# Editing a nanobody against a cyanobacterial TPR repeat protein

The target is TPR repeat:Kinesin light chain, from Cyanophyceae.

Target sequence (possibly one domain of the protein): MNNLAELYRKQGKYEAAEPLYVDALAMWKKLLGEEHPDVAQSMNNLAALYYSQGKYEVAEPLYVDALAISKKLLGEEHPDVASSMNNLAELYRKQGKYEAAEPLYVDAIKILETVLGNEHPWTITIRNNYQIMLDKMS

Starting nanobody (both chains are numbered sequentially): QWQLVESGGGLVQAGGSLRLSCTASGFTIEDFDFGWYRQTAGNEREWVAFITEDGTAYYADSVKGRFTISRDNAKNTVYLQMNSLKPEDTAVYYCATEDLFLLTPDSWGQGTPVTVSS

Backbone model:
Amino acid sequence: MNNLAELYRKQGKYEAAEPLYVDALAMWKKLLGEEHPDVAQSMNNLAALYYSQGKYEVAEPLYVDALAISKKLLGEEHPDVASSMNNLAELYRKQGKYEAAEPLYVDAIKILETVLGNEHPWTITIRNNYQIMLDKMS
Amino acid sequence: QWQLVESGGGLVQAGGSLRLSCTASGFTIEDFDFGWYRQTAGNEREWVAFITEDGTAYYADSVKGRFTISRDNAKNTVYLQMNSLKPEDTAVYYCATEDLFLLTPDSWGQGTPVTVSS
């Protein structure tokens, strides 16, 4: 189910992807309760869809909630927490909120360097995202 | 139903080679990135290799020069060629779909055990 929604999102078919992500989030909440890592990941996925559409005000509460849940359940040094930090930082960067974004990028990079290593594509991706923000600040 | 199935694991002597396969069913792999991970008892999964949808490969330092990740979209399969195997490579190997935008694996395989004897 997530793979089909992800394919539609990658193809820019947001209208086809959205109901799949909404249904997935509702299903995970029903099955697992609101404070579960899979629910947090589903919130991130739906938020990312809204982010891709420029709907930042709708995306933000989902990213904020997903990060808080992930920290509580998985601990602050988990790769999924770092992913949530990057996603929220990307949102803040798009809004020009660089002071809010920077500590999220820095913390996410630190976690992934430790857990996955410097050459892991997630670590590289977050560093590139942070560099994009730094370039825009200059 | 969407699933990933790893195969090709087994027992091999140090210095030997194995090729792992990760075959998708229920979807085509063309538009997905993939990762290989491995896990020993009592430890968290360790990243091994990553391949993008366009075929760009990345490797953990511990396997560079010995392991090669590849994909064959026509066979709907991702491979991990493991050469010059060491006892330290003993683990259960997992493949996963990856997403560099979301920074999260979406689907995992069941794993294939690899044992490298000295």

Every structure and binding outcome here is a computer prediction, with nothing measured.

## L102T

Binder L102, in CDR3, rests against target N45. Swapping it for the smaller, polar threonine is predicted to be neutral, so the starting design remains the running best.

T102 only grazes target R9, N45, A48, S83 and N87, and binder T104 loses its hydrogen bond to target Q41. Neither the leucine's bulk nor that bond seems essential.

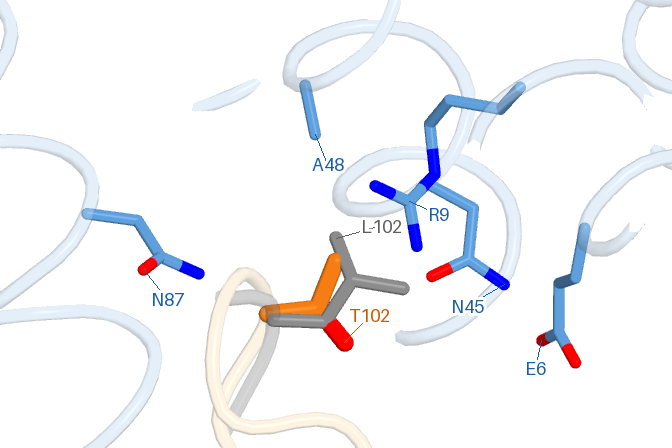
L102T near target E6, R9, N45, A48 and N87, with the old side chain gray, the new one orange and target residues blue. Here and below, any dashes link polar atoms that lie close in one sampled model; the text follows the consensus of the predictions, so the two can differ.

## F27N

In CDR1, binder F27 just brushes target N3. Computed binding goes down with asparagine, and the edit is dropped.

N27 has no lasting target contact. The bond from binder T104 to target Q41 disappears again, but L102T loses it at no apparent cost. A likelier explanation is that the aromatic ring supports the shape of CDR1.

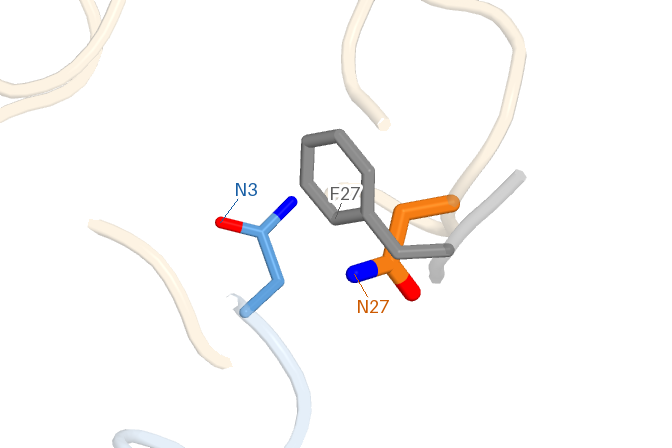
F27N beside target N3.

## Y58F/P105A

Binder Y58 in CDR2 lies against target P121, and P105 in CDR3 against target W122. The pair is predicted to strengthen binding and becomes the running best.

F58 touches both P121 and I124 on the target, while A105 only skims Q41 and W122. New hydrogen bonds join binder E98 to target W122 and the binder's L102 backbone to target N87, although T104 loses its bond to target Q41. Removing the hydroxyl may suit the nonpolar patch, and removing proline may let CDR3 settle differently. Neither edit is tested alone.

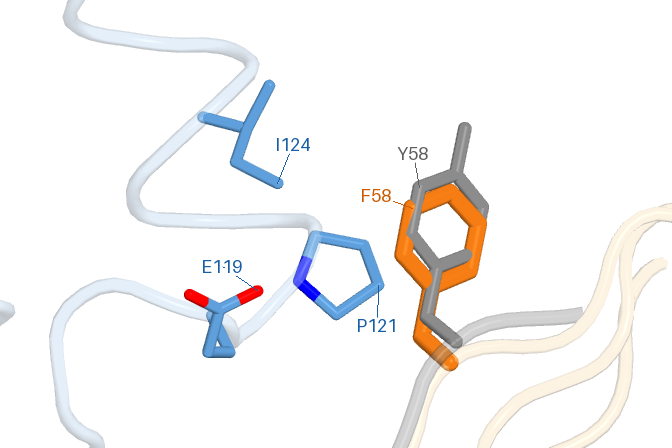
Y58F with target E119, P121 and I124.

## F50L/L103V

Binder F50 in CDR2 contacts target P121. L103 in CDR3 nestles among target S83, N86, W122, T125 and I126, with its backbone hydrogen-bonded to S83. Predicted affinity decreases sharply, and both edits are discarded.

The mutant cannot be placed reliably on the target. Shrinking two hydrophobic side chains plausibly leaves gaps, but their shares of the loss are unknown.

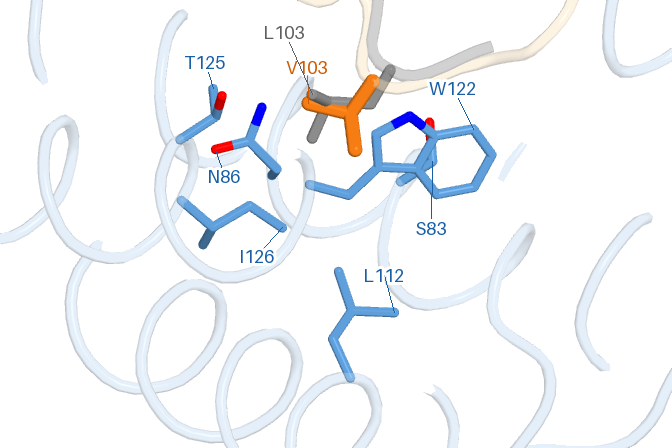
L103V among target S83, N86, L112, W122, T125 and I126.

## F32G/L103F

Binder F32 in CDR1 lightly touches target N3 and K10, while L103 occupies the pocket between target S83 and W122. This mutant is predicted to be strongly deleterious and is set aside.

G32 has no stable contact, though F103 keeps the leucine's partners. Hydrogen bonds from binder L102 to target N87 and binder S107 to target N3 vanish, as does the close approach of binder D106 to target E6. Glycine may loosen CDR1, or the larger ring at 103 may shift CDR3.

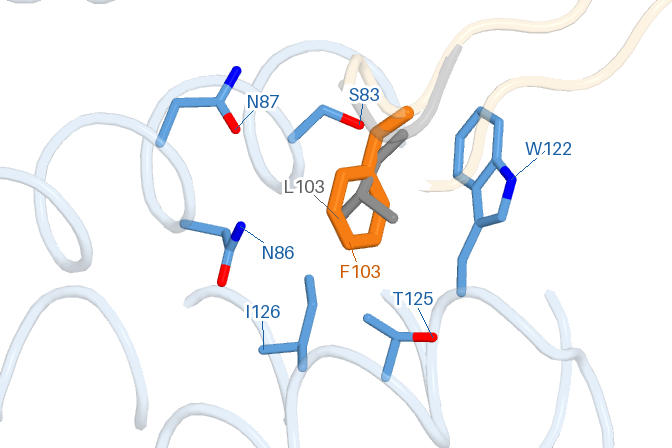
L103F among target S83, N86, N87, W122, T125 and I126.

## D31P/L103H

Binder D31 in CDR1 touches target L7 and makes a backbone hydrogen bond to target K10. It changes here along with the pocket residue L103. Computed binding falls steeply, so the running best stands.

P31 keeps the L7 contact but loses the bond. H103 moves to target Q41, N44 and D80, hydrogen-bonding with Q41 and D80. Binder L100 shifts from target P121 to S83 and W122, binder F101 leaves target Y51, and binder E98 loses its bond to W122. The rearrangement suggests that polar histidine suits the pocket poorly, although proline may contribute.

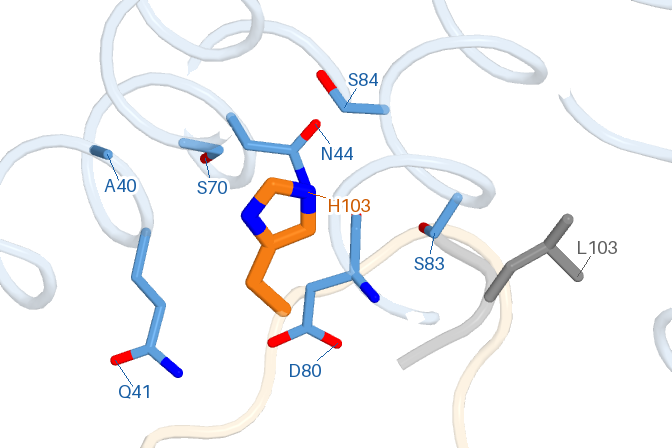
L103H with target A40, Q41, N44, S70, D80, S83 and S84, the old binder laid onto the new pose.

## Y59N/T97Q

Binder Y59 in CDR2 grazes target E119, and T97 in CDR3 has no regular partner on the target. The edits are predicted to be harmless, but bring no gain and are not kept.

Neither new residue holds a target contact, which probably explains the tolerance. An added backbone hydrogen bond from binder L102 to target S83 makes no evident difference.

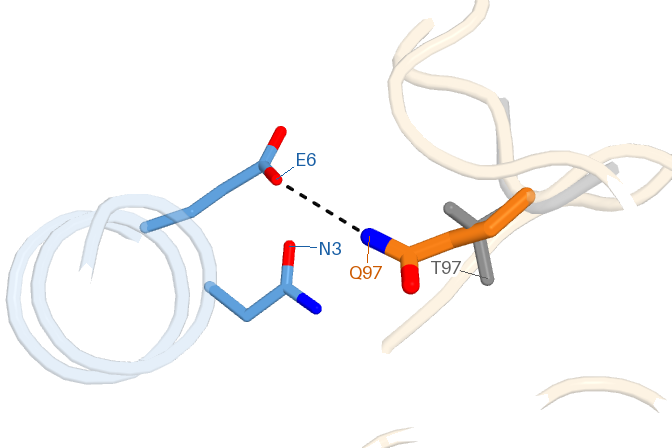
T97Q with target N3 and E6.

## L100Y/F101W

In CDR3, binder L100 leans on target P121, and its neighbor F101 covers target R9, A48 and Y51. Enlarging both is predicted to weaken binding greatly, and neither edit goes forward.

No dependable binding arrangement emerges, so the new contacts are unknown. This stretch of the loop may fit too closely to accept more bulk at one or both positions.

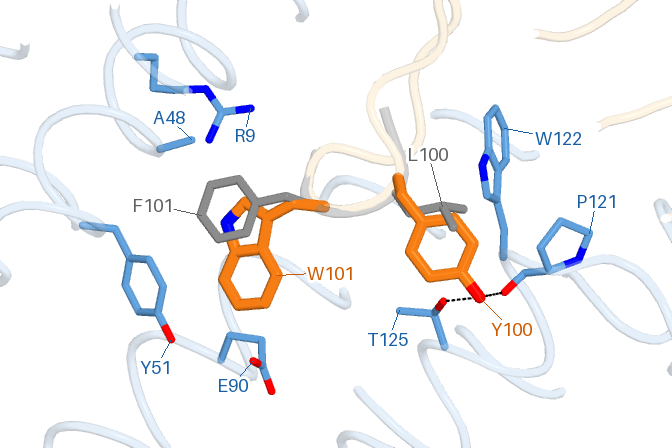
L100Y/F101W with target R9, A48, Y51, E90, P121, W122 and T125.

## S107F

Binder S107, at the end of CDR3, hydrogen-bonds to target N3. With phenylalanine, predicted affinity is essentially unchanged, and serine stays.

The ring lies against N3, so surface contact may make up for the missing bond.

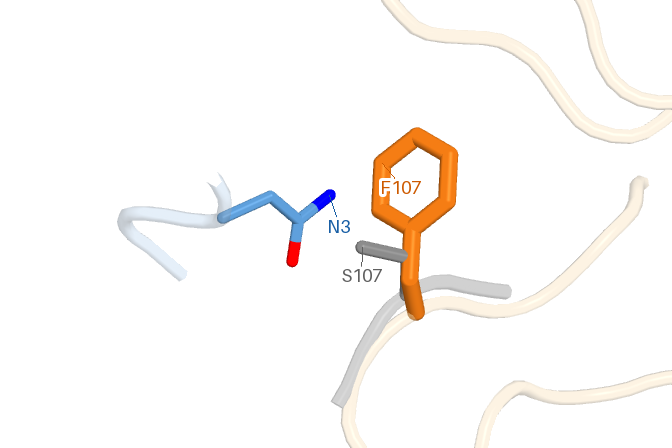
S107F beside target N3.

## F32D/D99Q

Binder F32 makes glancing contact with target N3 and K10. D99 in CDR3 forms a salt bridge with target R9 while sitting near the negatively charged target E6. Together the edits are predicted to be very harmful, and they are rejected.

The mutant's position on the target is uncertain. Glutamine lacks the charge needed for the salt bridge, and aspartate at 32 puts a charge where a ring may support CDR1. Either could account for the drop.

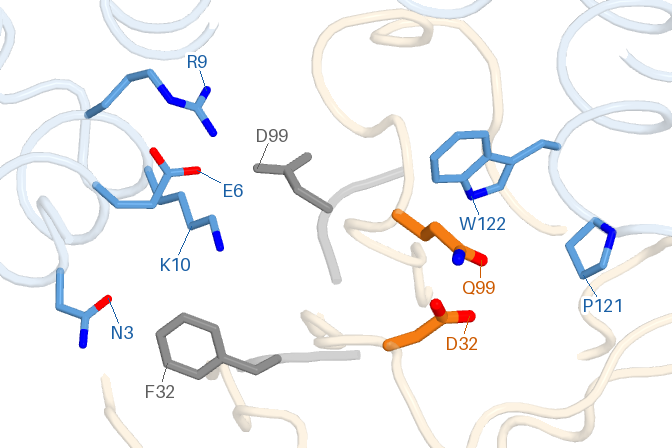
F32D/D99Q with target N3, E6, R9, K10, P121 and W122.

## F27M/L103I

Binder F27 has no persistent target contact in the running best, while L103 sits in its pocket beside target W122. Computed binding goes down by a wide margin, leaving the running best in place.

There is no trustworthy complex to inspect. Isoleucine matches leucine in size but, like valine, branches next to the backbone, which may not fit the pocket. F27N shows that position 27 is sensitive too, so methionine could share the blame.

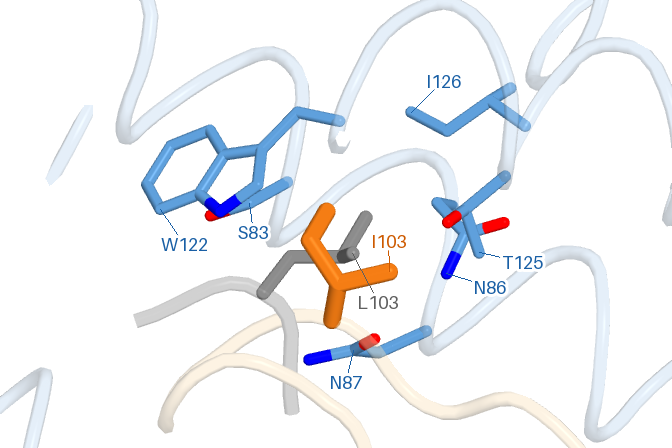
L103I among target S83, N86, N87, W122, T125 and I126.

## L100Y/D106Y

Binder L100 touches target P121, and D106, also in CDR3, holds its negative charge close to target E6. The two tyrosines are predicted to be severely deleterious and are not retained.

Again the binder finds no convincing placement. Both mutants containing L100Y fare this way, hinting that tyrosine crowds position 100, though that edit is never tested alone.

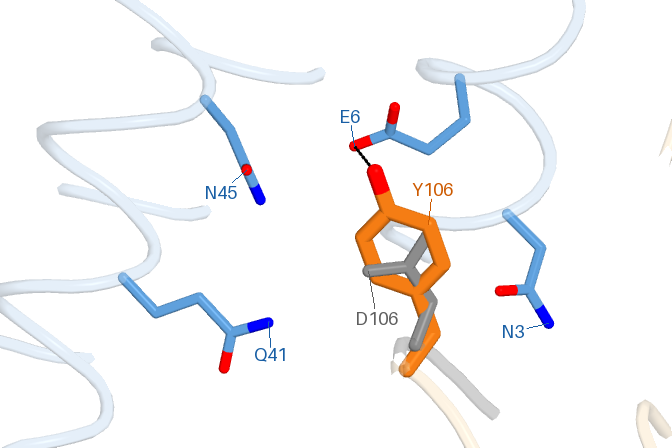
D106Y with target N3, E6, Q41 and N45.

## D106T

Here binder D106, the acidic neighbor of target E6, changes by itself. Threonine is predicted to be neutral, so aspartate remains.

T106 rests on E6 without the like-charge pairing. Binder T104 regains its hydrogen bond to target Q41, while binder L102 loses its backbone bond to target N87. The repulsion may be mild to begin with, or these changes may cancel.

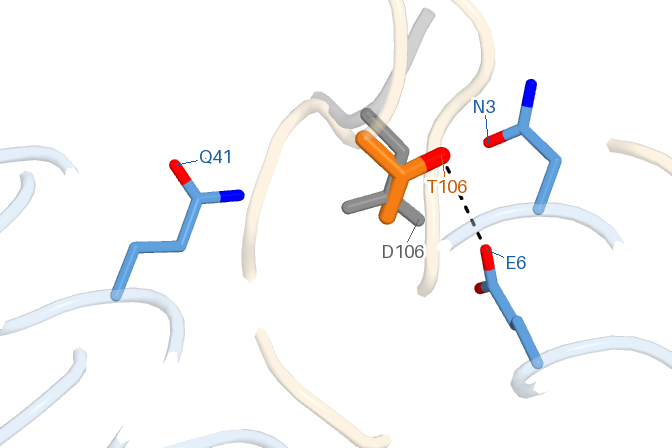
D106T with target N3, E6 and Q41.

## F27L/D99E

Binder F27 lacks a regular target partner, and D99 pairs with target R9 near E6. Predicted affinity decreases, and the pair is dropped.

L27 also stays out of steady contact. E99 forms salt bridges with both target R9 and K10, still close to E6, but binder W2 leaves target L4 and the bond from binder L102 to target N87 disappears. The extra salt bridge seems outweighed, perhaps because the longer side chain displaces CDR3 or because CDR1 misses its ring at 27.

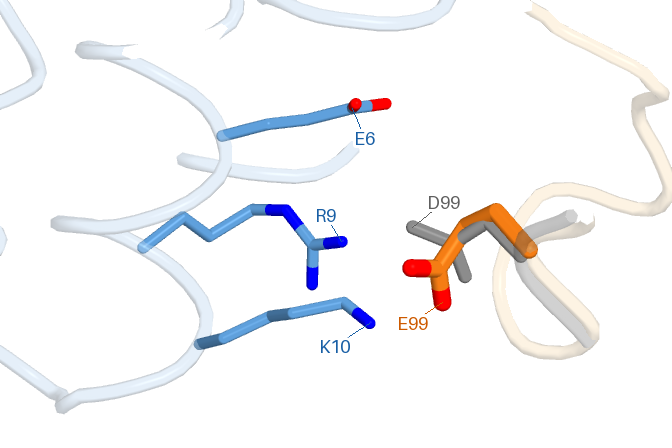
D99E with target E6, R9 and K10.

## T104Q

In the running best, binder T104 in CDR3 only brushes target Q41 and W122. Computed binding goes up with glutamine, and this mutant becomes the running best.

Q104 lies along target Q41 and hydrogen-bonds to target N45. The longer side chain probably reaches this pair of amides better than threonine can. The gain comes despite losing the salt bridge from binder framework residue K64 to target E119 and the backbone bond from binder L102 to target N87.

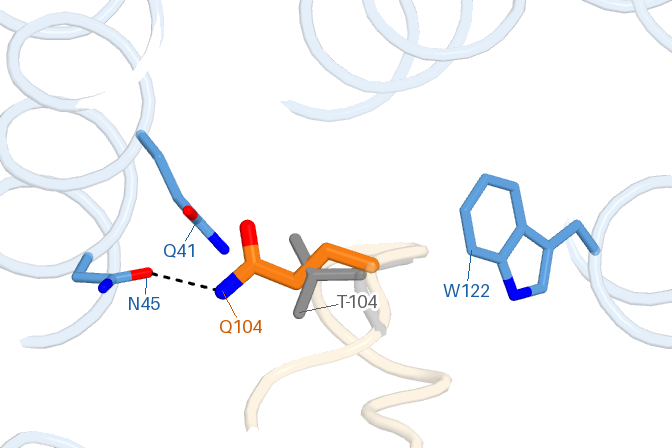
T104Q with target Q41, N45 and W122.

## A105W

Binder A105 makes only light contact with target Q41 and W122. Tryptophan is predicted to leave binding about where it is, so alanine is kept.

W105 spreads over target P79, L116 and W122, and binder Q104 adds a hydrogen bond to target Q41, while binder L102 comes away from target A48. There appears to be room for a large ring, but the contacts do not explain why it brings no gain.

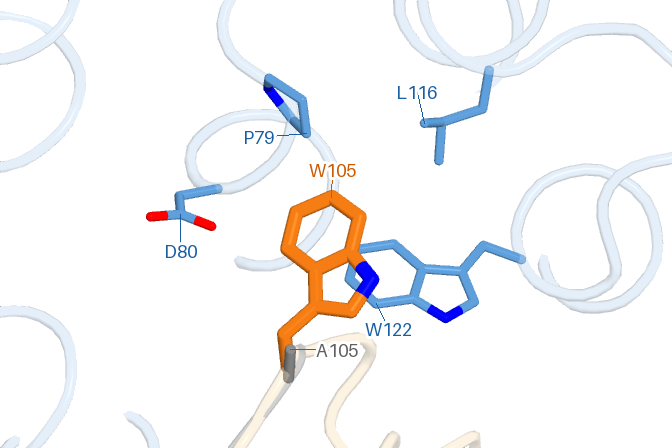
A105W with target P79, D80, L116 and W122.

## F50V/E98R

Binder F50 sits against target P121, and E98 in CDR3 now just skims target E6, K10 and W122. The combination is predicted to weaken binding drastically and is discarded.

The modelled complex is too uncertain to assign contacts. Valine may leave a gap at P121, as leucine may in F50L/L103V. Arginine also adds bulk and reverses a charge near target K10, so either edit could be responsible.

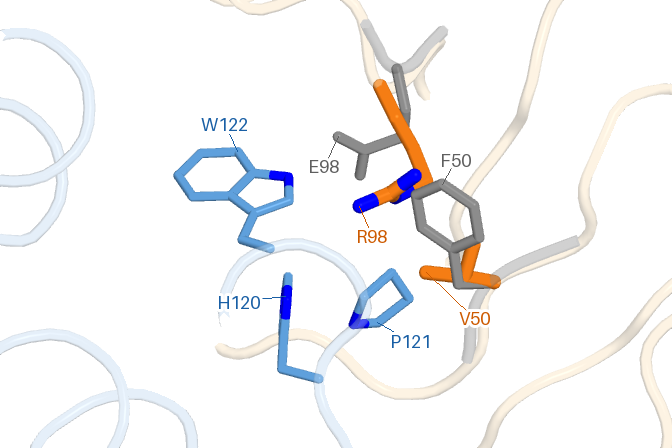
F50V/E98R with target H120, P121 and W122, the mutant laid onto the earlier design's pose.

## The overall best: Y58F/T104Q/P105A

The best design carries three edits and is predicted to bind far better than the starting nanobody, with moderate confidence in its modelled interface.

Final sequence: QWQLVESGGGLVQAGGSLRLSCTASGFTIEDFDFGWYRQTAGNEREWVAFITEDGTAFYADSVKGRFTISRDNAKNTVYLQMNSLKPEDTAVYYCATEDLFLLQADSWGQGTPVTVSS

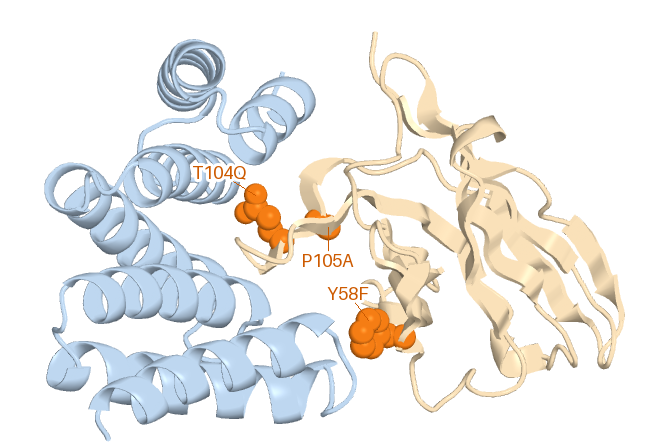
The whole final complex, with the target pale blue, the binder pale orange and the side chains that differ from the start as orange spheres.

## What this target wants from a binder

The predictions favor a closely fitted hydrophobic CDR3: L103 in the pocket formed by target S83, N86, W122 and T125, L100 on target P121, and F101 across target R9, A48 and Y51. Every mutant altering these residues loses a great deal of computed binding, although each carries two edits. Around target P121, they favor the binder's aromatic W47, F50 and F58, the last also reaching target I124. The predicted benefit of F58 cannot be separated from that of A105.

Among polar contacts, the clearest preference is glutamine at binder position 104, facing target Q41 and N45. The favored design also keeps aspartate at 99 opposite target R9. Binder positions 59, 97, 102, 105, 106 and 107 tolerate the replacements tried.

The predictions argue against reshaping L103, enlarging L100 and F101, shrinking F50, reversing the charge of E98 or removing the CDR1 rings at 27 and 32. Of those warnings, only the one at 27 has a single edit behind it. Added contacts alone do not reliably raise predicted affinity, so the favored approach is to preserve the hydrophobic fit and refine the residues beside it.